# Nanobody replacements against a putative polyhydroxyalkanoic acid system protein

The target was a putative polyhydroxyalkanoic acid system protein (PHA_gran_rgn) from Thermotogae.

Target sequence: MKELRVHVVHKLGLSEARRRLEEKMGELMEQYEGKFTLESTWKDNTLLFKLAAMGVKTEGTLEIKDTTVTLSGTVPLVAIAFKKRIEESIKRDLEEILRV

Starting nanobody, numbered sequentially: QVQLQESGGGLVQAGGSLRLSCAASERTLNIMAFGWFRQGPGKEREFAAAIFGLGGRTYYADSVKGRFTISRDNDKNTVYLQMNSLKPDDTAVYYCAAALRYISGKYYRPSLYDYWGQGTQVTVSS

In silico complex, binder last:
Amino acid sequence: MKELRVHVVHKLGLSEARRRLEEKMGELMEQYEGKFTLESTWKDNTLLFKLAAMGVKTEGTLEIKDTTVTLSGTVPLVAIAFKKRIEESIKRDLEEILRV
Amino acid sequence: QVQLQESGGGLVQAGGSLRLSCAASERTLNIMAFGWFRQGPGKEREFAAAIFGLGGRTYYADSVKGRFTISRDNDKNTVYLQMNSLKPDDTAVYYCAAALRYISGKYYRPSLYDYWGQGTQVTVSS
């Protein structure tokens, strides 16, 4: 397993960044109901998550700070060739969510 | 340890409104969701509404959708249930609950919720 890592800088502050990320997570889970499952919990301002889709499970963390958000997770060996494409897509999505 | 305290229950005529409040301790910043459940006479406890995280995505049982509104005041660490167009079938003890974890598709289940209030009685007369 290779670790996937995406780091984004923002100017929202911790509470607003967390609010937007939680809203987006809810939207995605409704949009893909039945295709993905998400389990998550907070430890301080880090969201620990487990995502399962089509028999593939991954887990990771989403660390939220006043000026940064860092997503870390695992990439299954079967998908390792797509790691950079996945990271770039996640980075674009996070930048859009966290835009002032 | 999350401590939950409900208030706002009471007797109301059919068609009326009530607003329930649930105050949570300020020491718990890790709550993923709040929920309202209710247990009517001779019935099992059932889901009414839930609110996910600080961003406030909401979910409702079909029986209350359009009539009940769940909301959250993060500054007061308080969750509300606005109940409009009340019917005798809404008579129940209403329980506030809090979950430390989110599991998609399972926010309707009492087993997701780690902390529970003592309940507040809502009685709707004909």

All structures and binding changes here were computed predictions for each variant, not measurements.

## Asn30 to His and Gly55 to Gln

These replacements were expected to hurt binding relative to the starting design. The binder's Asn30, in CDR1, had rested on target Trp42, while Gly55 in CDR2 grazed target Glu22 and Glu23. The variant could not be placed reliably, so the cause stayed unclear.

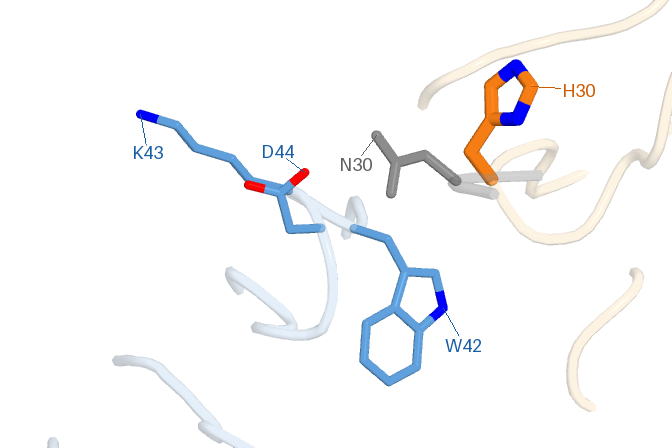
Binder Asn30 (gray) to His (orange), with target Trp42, Lys43 and Asp44 in blue. Only one of the repeated predictions is pictured each time, with dashes for its possible hydrogen bonds; some don't hold up in repeat predictions, and the text doesn't count them.

## Leu54 to Tyr and Tyr102 to Thr

The pair was computed to be unfavorable. Binder Leu54 had only brushed target Glu22, but Tyr102 in CDR3 had packed against target Leu38 and paired backbones with Ser40. The shorter threonine may have sacrificed that packing, though no dependable pose emerged to show it.

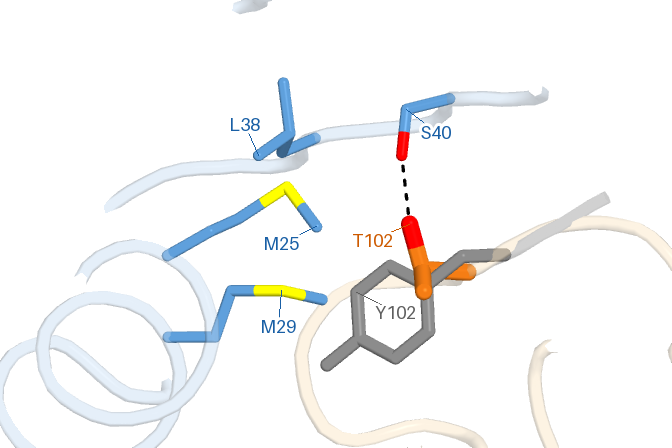
Binder Tyr102 to Thr, beside target Met25, Met29, Leu38 and Ser40.

## Met32 to Leu, Phe52 to His and Arg57 to Asp

This variant was expected to hurt binding greatly, and its placement was uncertain. Binder Met32 had lain against target Ser40, Thr41, Trp42 and Leu47, while binder Phe52 had no consistent partner. Arg57 had formed a salt bridge with target Glu30, so aspartate may have turned attraction into repulsion.

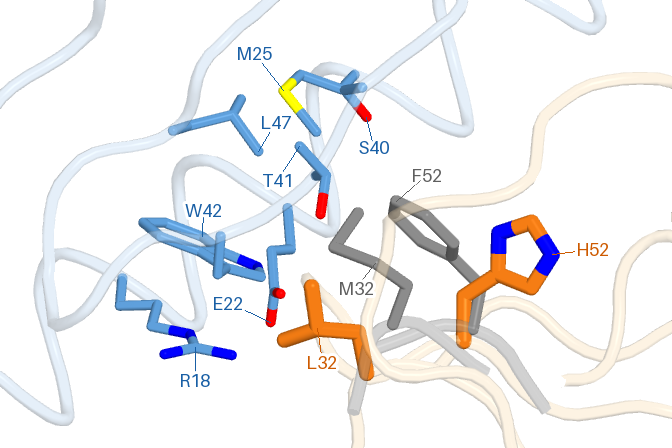
Binder Met32 to Leu and Phe52 to His, laid onto the earlier pose, with target Glu22, Met25 and Trp42.

## Leu29 to Pro, Tyr102 to Met and Ser104 to Thr

Predicted binding was essentially unchanged, and the starting design remained the running best. All three positions kept their backbone hydrogen bonds, to target Arg18, Ser40 and Leu38 respectively. Met102 leaned on target Met29 instead of Leu38, and Thr104 added packing against target Met29, Glu33 and Thr37. Binder Arg57 lost its packing against target Glu30, perhaps offsetting those gains.

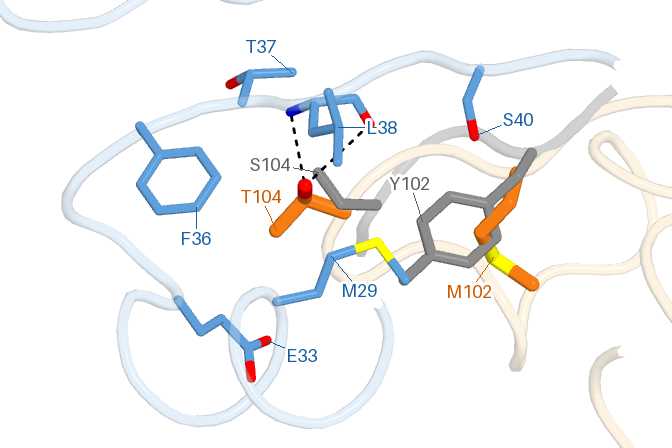
Binder Ser104 to Thr and Tyr102 to Met, near target Met29, Glu33, Thr37 and Leu38.

## Asn30 to Ser and Met32 to Tyr

Together, these CDR1 replacements were computed to be unfavorable. Both original residues had touched target Trp42. A rigid tyrosine ring may have fitted poorly where flexible methionine sat, but without a reliable pose this remained a guess.

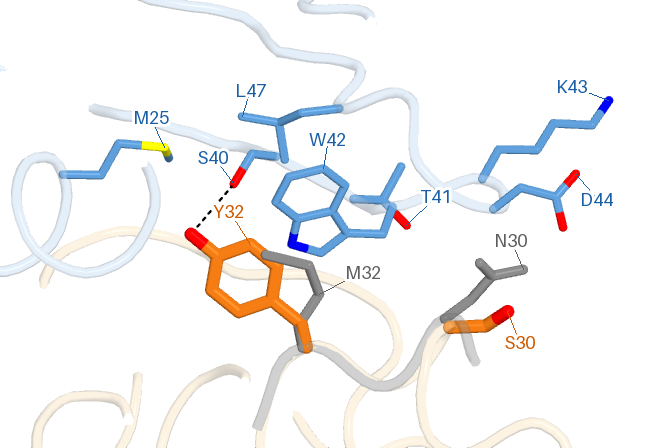
Binder Met32 to Tyr and Asn30 to Ser, around target Ser40, Trp42 and Leu47.

## Leu54 to Phe, Leu100 to Glu and Arg101 to Ile

The computed effect was roughly neutral, and none was kept. Binder Phe54 settled against a largely hydrophobic patch made of target Glu22, Met25, Met29 and Leu47. Glu100 preserved the backbone hydrogen bond to target Thr41, and Ile101 only skimmed that strand. The contacts did not explain why the extra packing brought no gain.

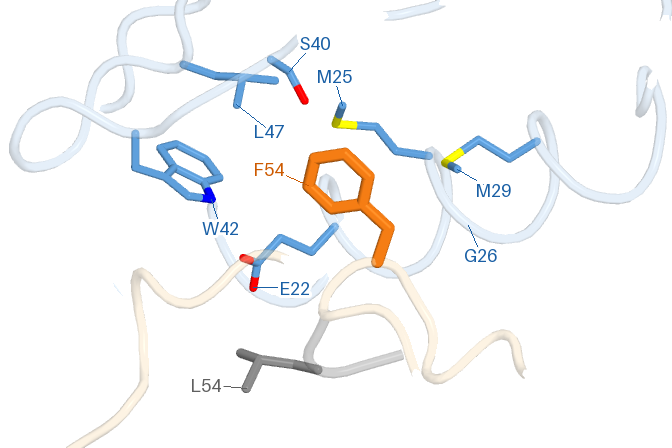
Binder Leu54 to Phe, with the old binder laid onto the new pose, near target Glu22, Met25, Met29 and Leu47.

## Asn30 to Pro, Arg101 to Ser and Tyr102 to Phe

This combination was expected to hurt. Originally, Asn30 had contacted target Trp42, Arg101 had grazed target Ser40 and Thr41, and Tyr102 had met target Leu38 and Ser40. Proline restricts a loop and phenylalanine lacks tyrosine's hydroxyl, but the modelled complex was too uncertain to implicate either.

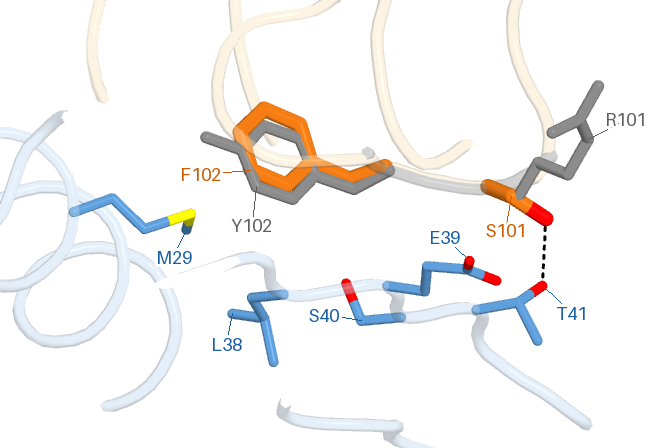
Binder Tyr102 to Phe and Arg101 to Ser, alongside target Leu38, Ser40 and Thr41.

## Ile31 to Gln, Gly53 to Leu and Tyr59 to Phe

The prediction was unfavorable, with no trustworthy pose. Binder Ile31 and Tyr59 had lacked stable contacts, and Gly53 had scarcely reached target Glu22. Lost contacts therefore explained little; altered loop shape was one possibility.

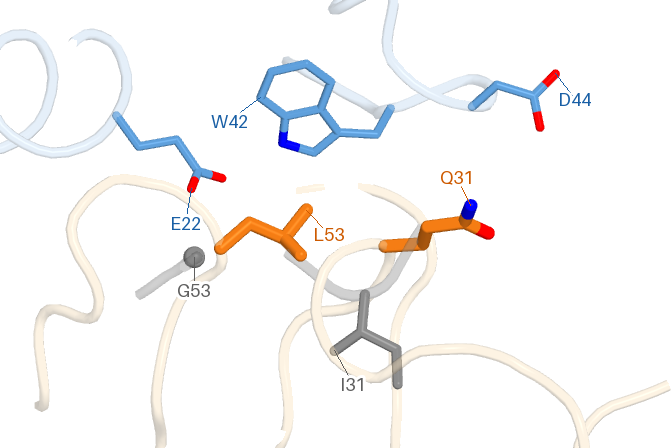
Binder Ile31 to Gln and Gly53 to Leu, with target Glu22, Trp42 and Asp44.

## Leu29 to Ser, Ala33 to Met and Leu54 to Tyr

These replacements were expected to help greatly, and the variant became the running best. Where leucine had hardly made contact, Tyr54 lay along the target helix at Ser15, Arg18 and Arg19, and its backbone hydrogen-bonded to Glu22. An aromatic ring suits the long, flat-ended side chains of arginines.

Ser29 kept the backbone bond to target Arg18, while binder Met33 made no consistent contact. Binder Ile31 and Gly55 gained backbone bonds to target Arg18 and Glu22 respectively, and Phe52 reached target Gly26. Meanwhile, Asn30 left target Trp42 and Leu100 lost its bond to target Thr41.

Tyr54 plausibly contributed, but it was not tested alone, and it had been unfavorable when paired with Thr102.

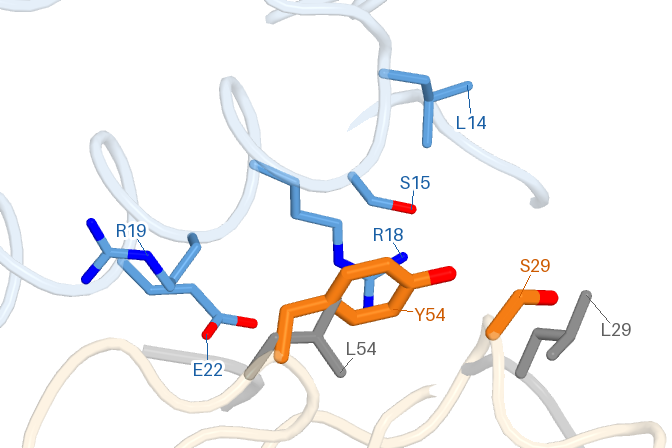
Binder Leu54 to Tyr and Leu29 to Ser, beside target Ser15, Arg18, Arg19 and Glu22.

## Tyr54 to Asn and Tyr102 to His

Against the new running best, this pair was computed to be strongly unfavorable. Asn54 gave up the packing along target Ser15, Arg18 and Arg19, and the backbone bonds from binder positions 31, 54 and 55 disappeared. His102 retained target Met29 and Ser40 but lost Met25 and Leu38. Both smaller, more polar residues apparently covered the target less well.

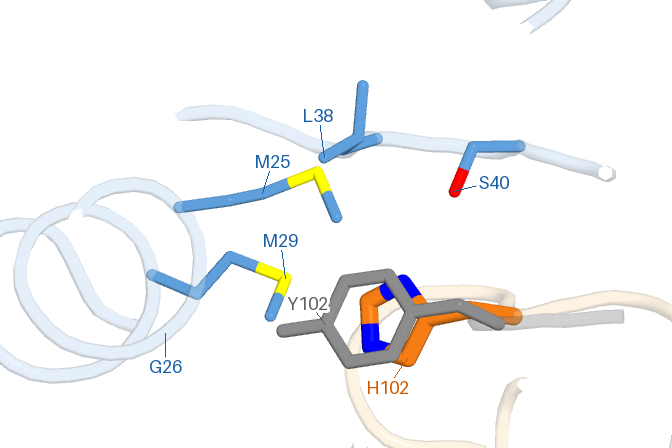
Binder Tyr102 to His, among target Met25, Met29, Leu38 and Ser40.

## Tyr54 to Ser, Gly55 to Trp and Tyr59 to Asp

The three were expected to hurt. In a shifted pose, Ser54 hydrogen-bonded to target Glu22, and Trp55 covered target Glu22, Met25, Gly26 and Met29. That apparently could not repay the loss of Tyr54's helix packing and of Tyr59's packing and hydrogen bond with target Glu30, which aspartate would tend to repel.

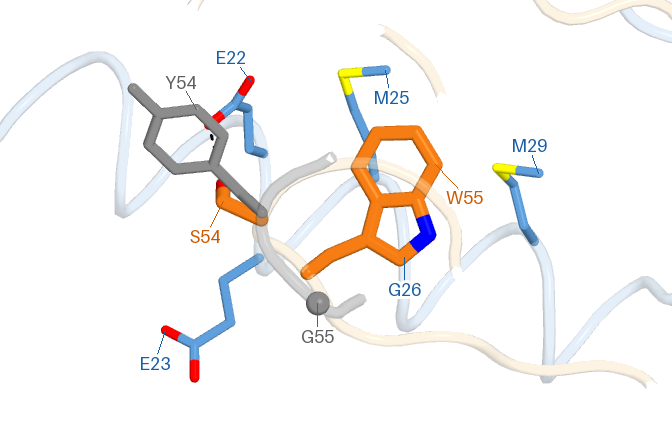
Binder Gly55 to Trp and Tyr54 to Ser, with the old binder laid onto the new pose, near target Glu22, Met25 and Met29.

## Phe52 to Arg, Arg57 to Asn and Ile103 to Leu

This variant was computed to be unfavorable, and the binder moved. Position 52 traded target Glu22, Met25 and Gly26 for Met29. Neutral Asn57 touched target Glu30 and hydrogen-bonded to Glu33, but arginine's salt bridges to Glu23 and Glu30 were gone, a likely cost on this acidic surface. Leu103 kept the contact with target Glu39.

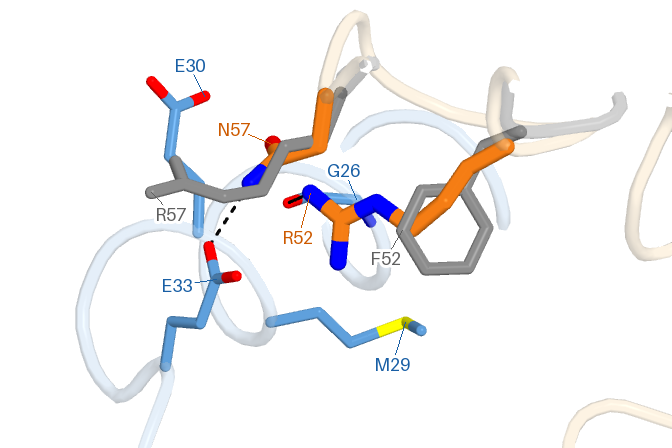
Binder Arg57 to Asn and Phe52 to Arg, with the old binder laid onto the new pose, near target Met29, Glu30 and Glu33.

## Ser29 to Pro and Tyr102 to Glu

Binding was expected to suffer badly, and no convincing pose emerged. Ser29's backbone had bonded to target Arg18, an interaction proline had preserved earlier. Suspicion therefore fell more on Glu102, which put a charge where tyrosine had met the target's hydrophobic Met25, Met29 and Leu38.

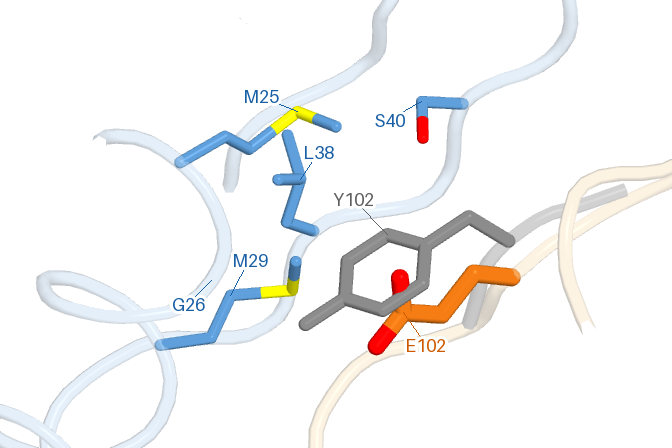
Binder Tyr102 to Glu, with target Met25, Met29, Leu38 and Ser40.

## Met32 to Ala and Ser104 to Thr

The pair was computed to be favorable, and both entered the running best. Thr104 kept serine's hydrogen bonds to the backbone of target Leu38 and its contact with Met29, while packing against Thr37 instead of Leu38. Threonine retains a hydroxyl and favors extended backbones, which may suit pairing with a strand.

Ala32 surrendered methionine's packing and only brushed target Trp42. Binder Ser29 gained target Asp44, while Phe52 and Tyr102 lost target Met25. Neither replacement could be credited alone.

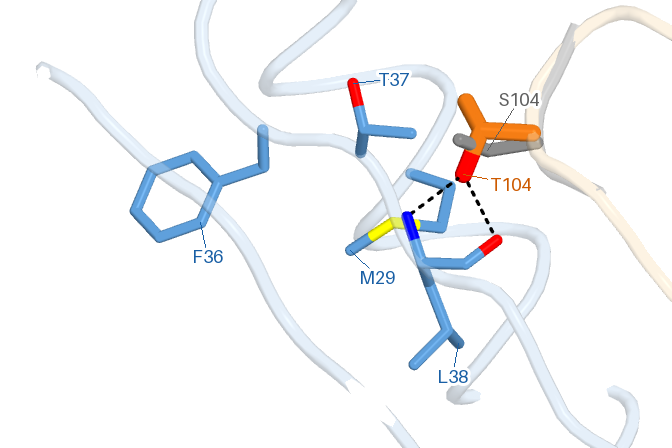
Binder Ser104 to Thr, beside target Met29, Phe36, Thr37 and Leu38.

## Tyr54 to Pro, Tyr102 to Phe and Thr104 to Val

This set was expected to hurt severely. With no reliable pose, only chemistry suggested why. Proline lacks both the ring that had lain on target Ser15 and Arg18 and a backbone NH to offer Glu22. Valine lacks a hydroxyl to bond with target Leu38's backbone, and Phe102 removed another hydroxyl from a residue touching target Met29 and Leu38.

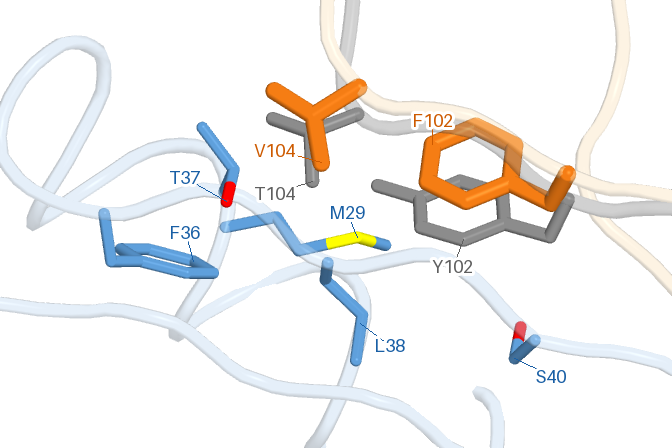
Binder Thr104 to Val and Tyr102 to Phe, near target Met29, Thr37, Leu38 and Ser40.

## Gly55 to Leu and Gly56 to Arg

Replacing these CDR2 glycines was computed to be unfavorable. Both had made backbone hydrogen bonds to target Glu22, which vanished as the pose shifted. Leu55 rested on target Glu22 and Gly26, while Arg56 found no lasting partner. Glycine's flexibility may have let the loop curl around the glutamate.

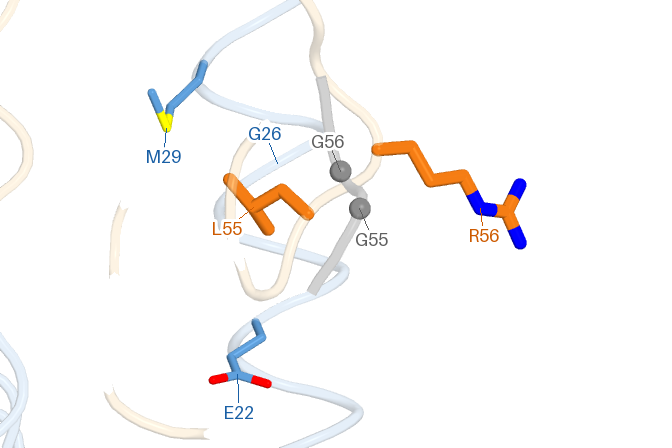
Binder Gly55 to Leu and Gly56 to Arg, with the old binder laid onto the new pose, near target Glu22, Gly26 and Met29.

## The final design and what the predictions favored

The overall best carried Leu29 to Ser, Met32 to Ala, Ala33 to Met, Leu54 to Tyr and Ser104 to Thr. It was predicted to bind far better than the start, with a confidently modelled interface.

Final sequence: QVQLQESGGGLVQAGGSLRLSCAASERTSNIAMFGWFRQGPGKEREFAAAIFGYGGRTYYADSVKGRFTISRDNDKNTVYLQMNSLKPDDTAVYYCAAALRYITGKYYRPSLYDYWGQGTQVTVSS

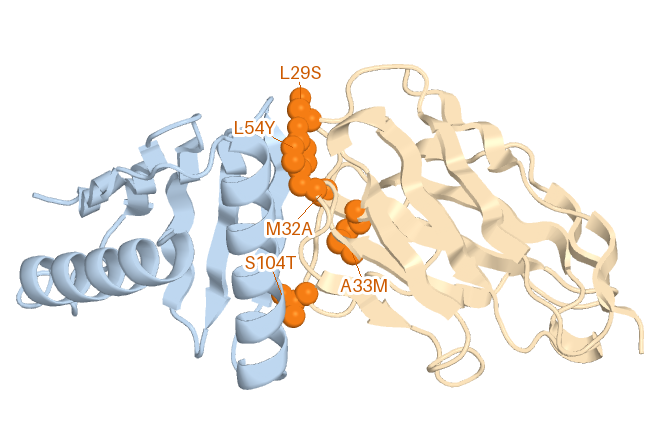
The final complex, with the target pale blue, the binder pale orange and the replaced side chains as orange spheres.

Along the target helix, the predictions favored tyrosine at binder position 54, against target Ser15 and Arg18, and glycines at 55 and 56, offering their backbones to target Glu22. The binder's aromatic Phe52 covered target Glu22 and Gly26, its positive Arg57 paired with target Glu23 and Glu30, and its Tyr59 hydrogen-bonded to Glu30. In CDR1, the backbones at 29 and 31 held target Arg18, Arg27 formed a salt bridge with target Asp44, and a small residue sufficed at 32.

Along the target strand, they favored CDR3 backbone pairing with Leu38 and Ser40, supported by tyrosine at binder position 102, an aliphatic residue at 103 and threonine at 104. Methionine at 102 was tolerated in one combination.

Because replacements always came in groups, the warnings are inferences: avoid shrinking binder Tyr54, enlarging the CDR2 glycines, removing Arg57's charge, putting smaller polar or acidic residues at 102, or stripping the hydroxyls from 102 and 104.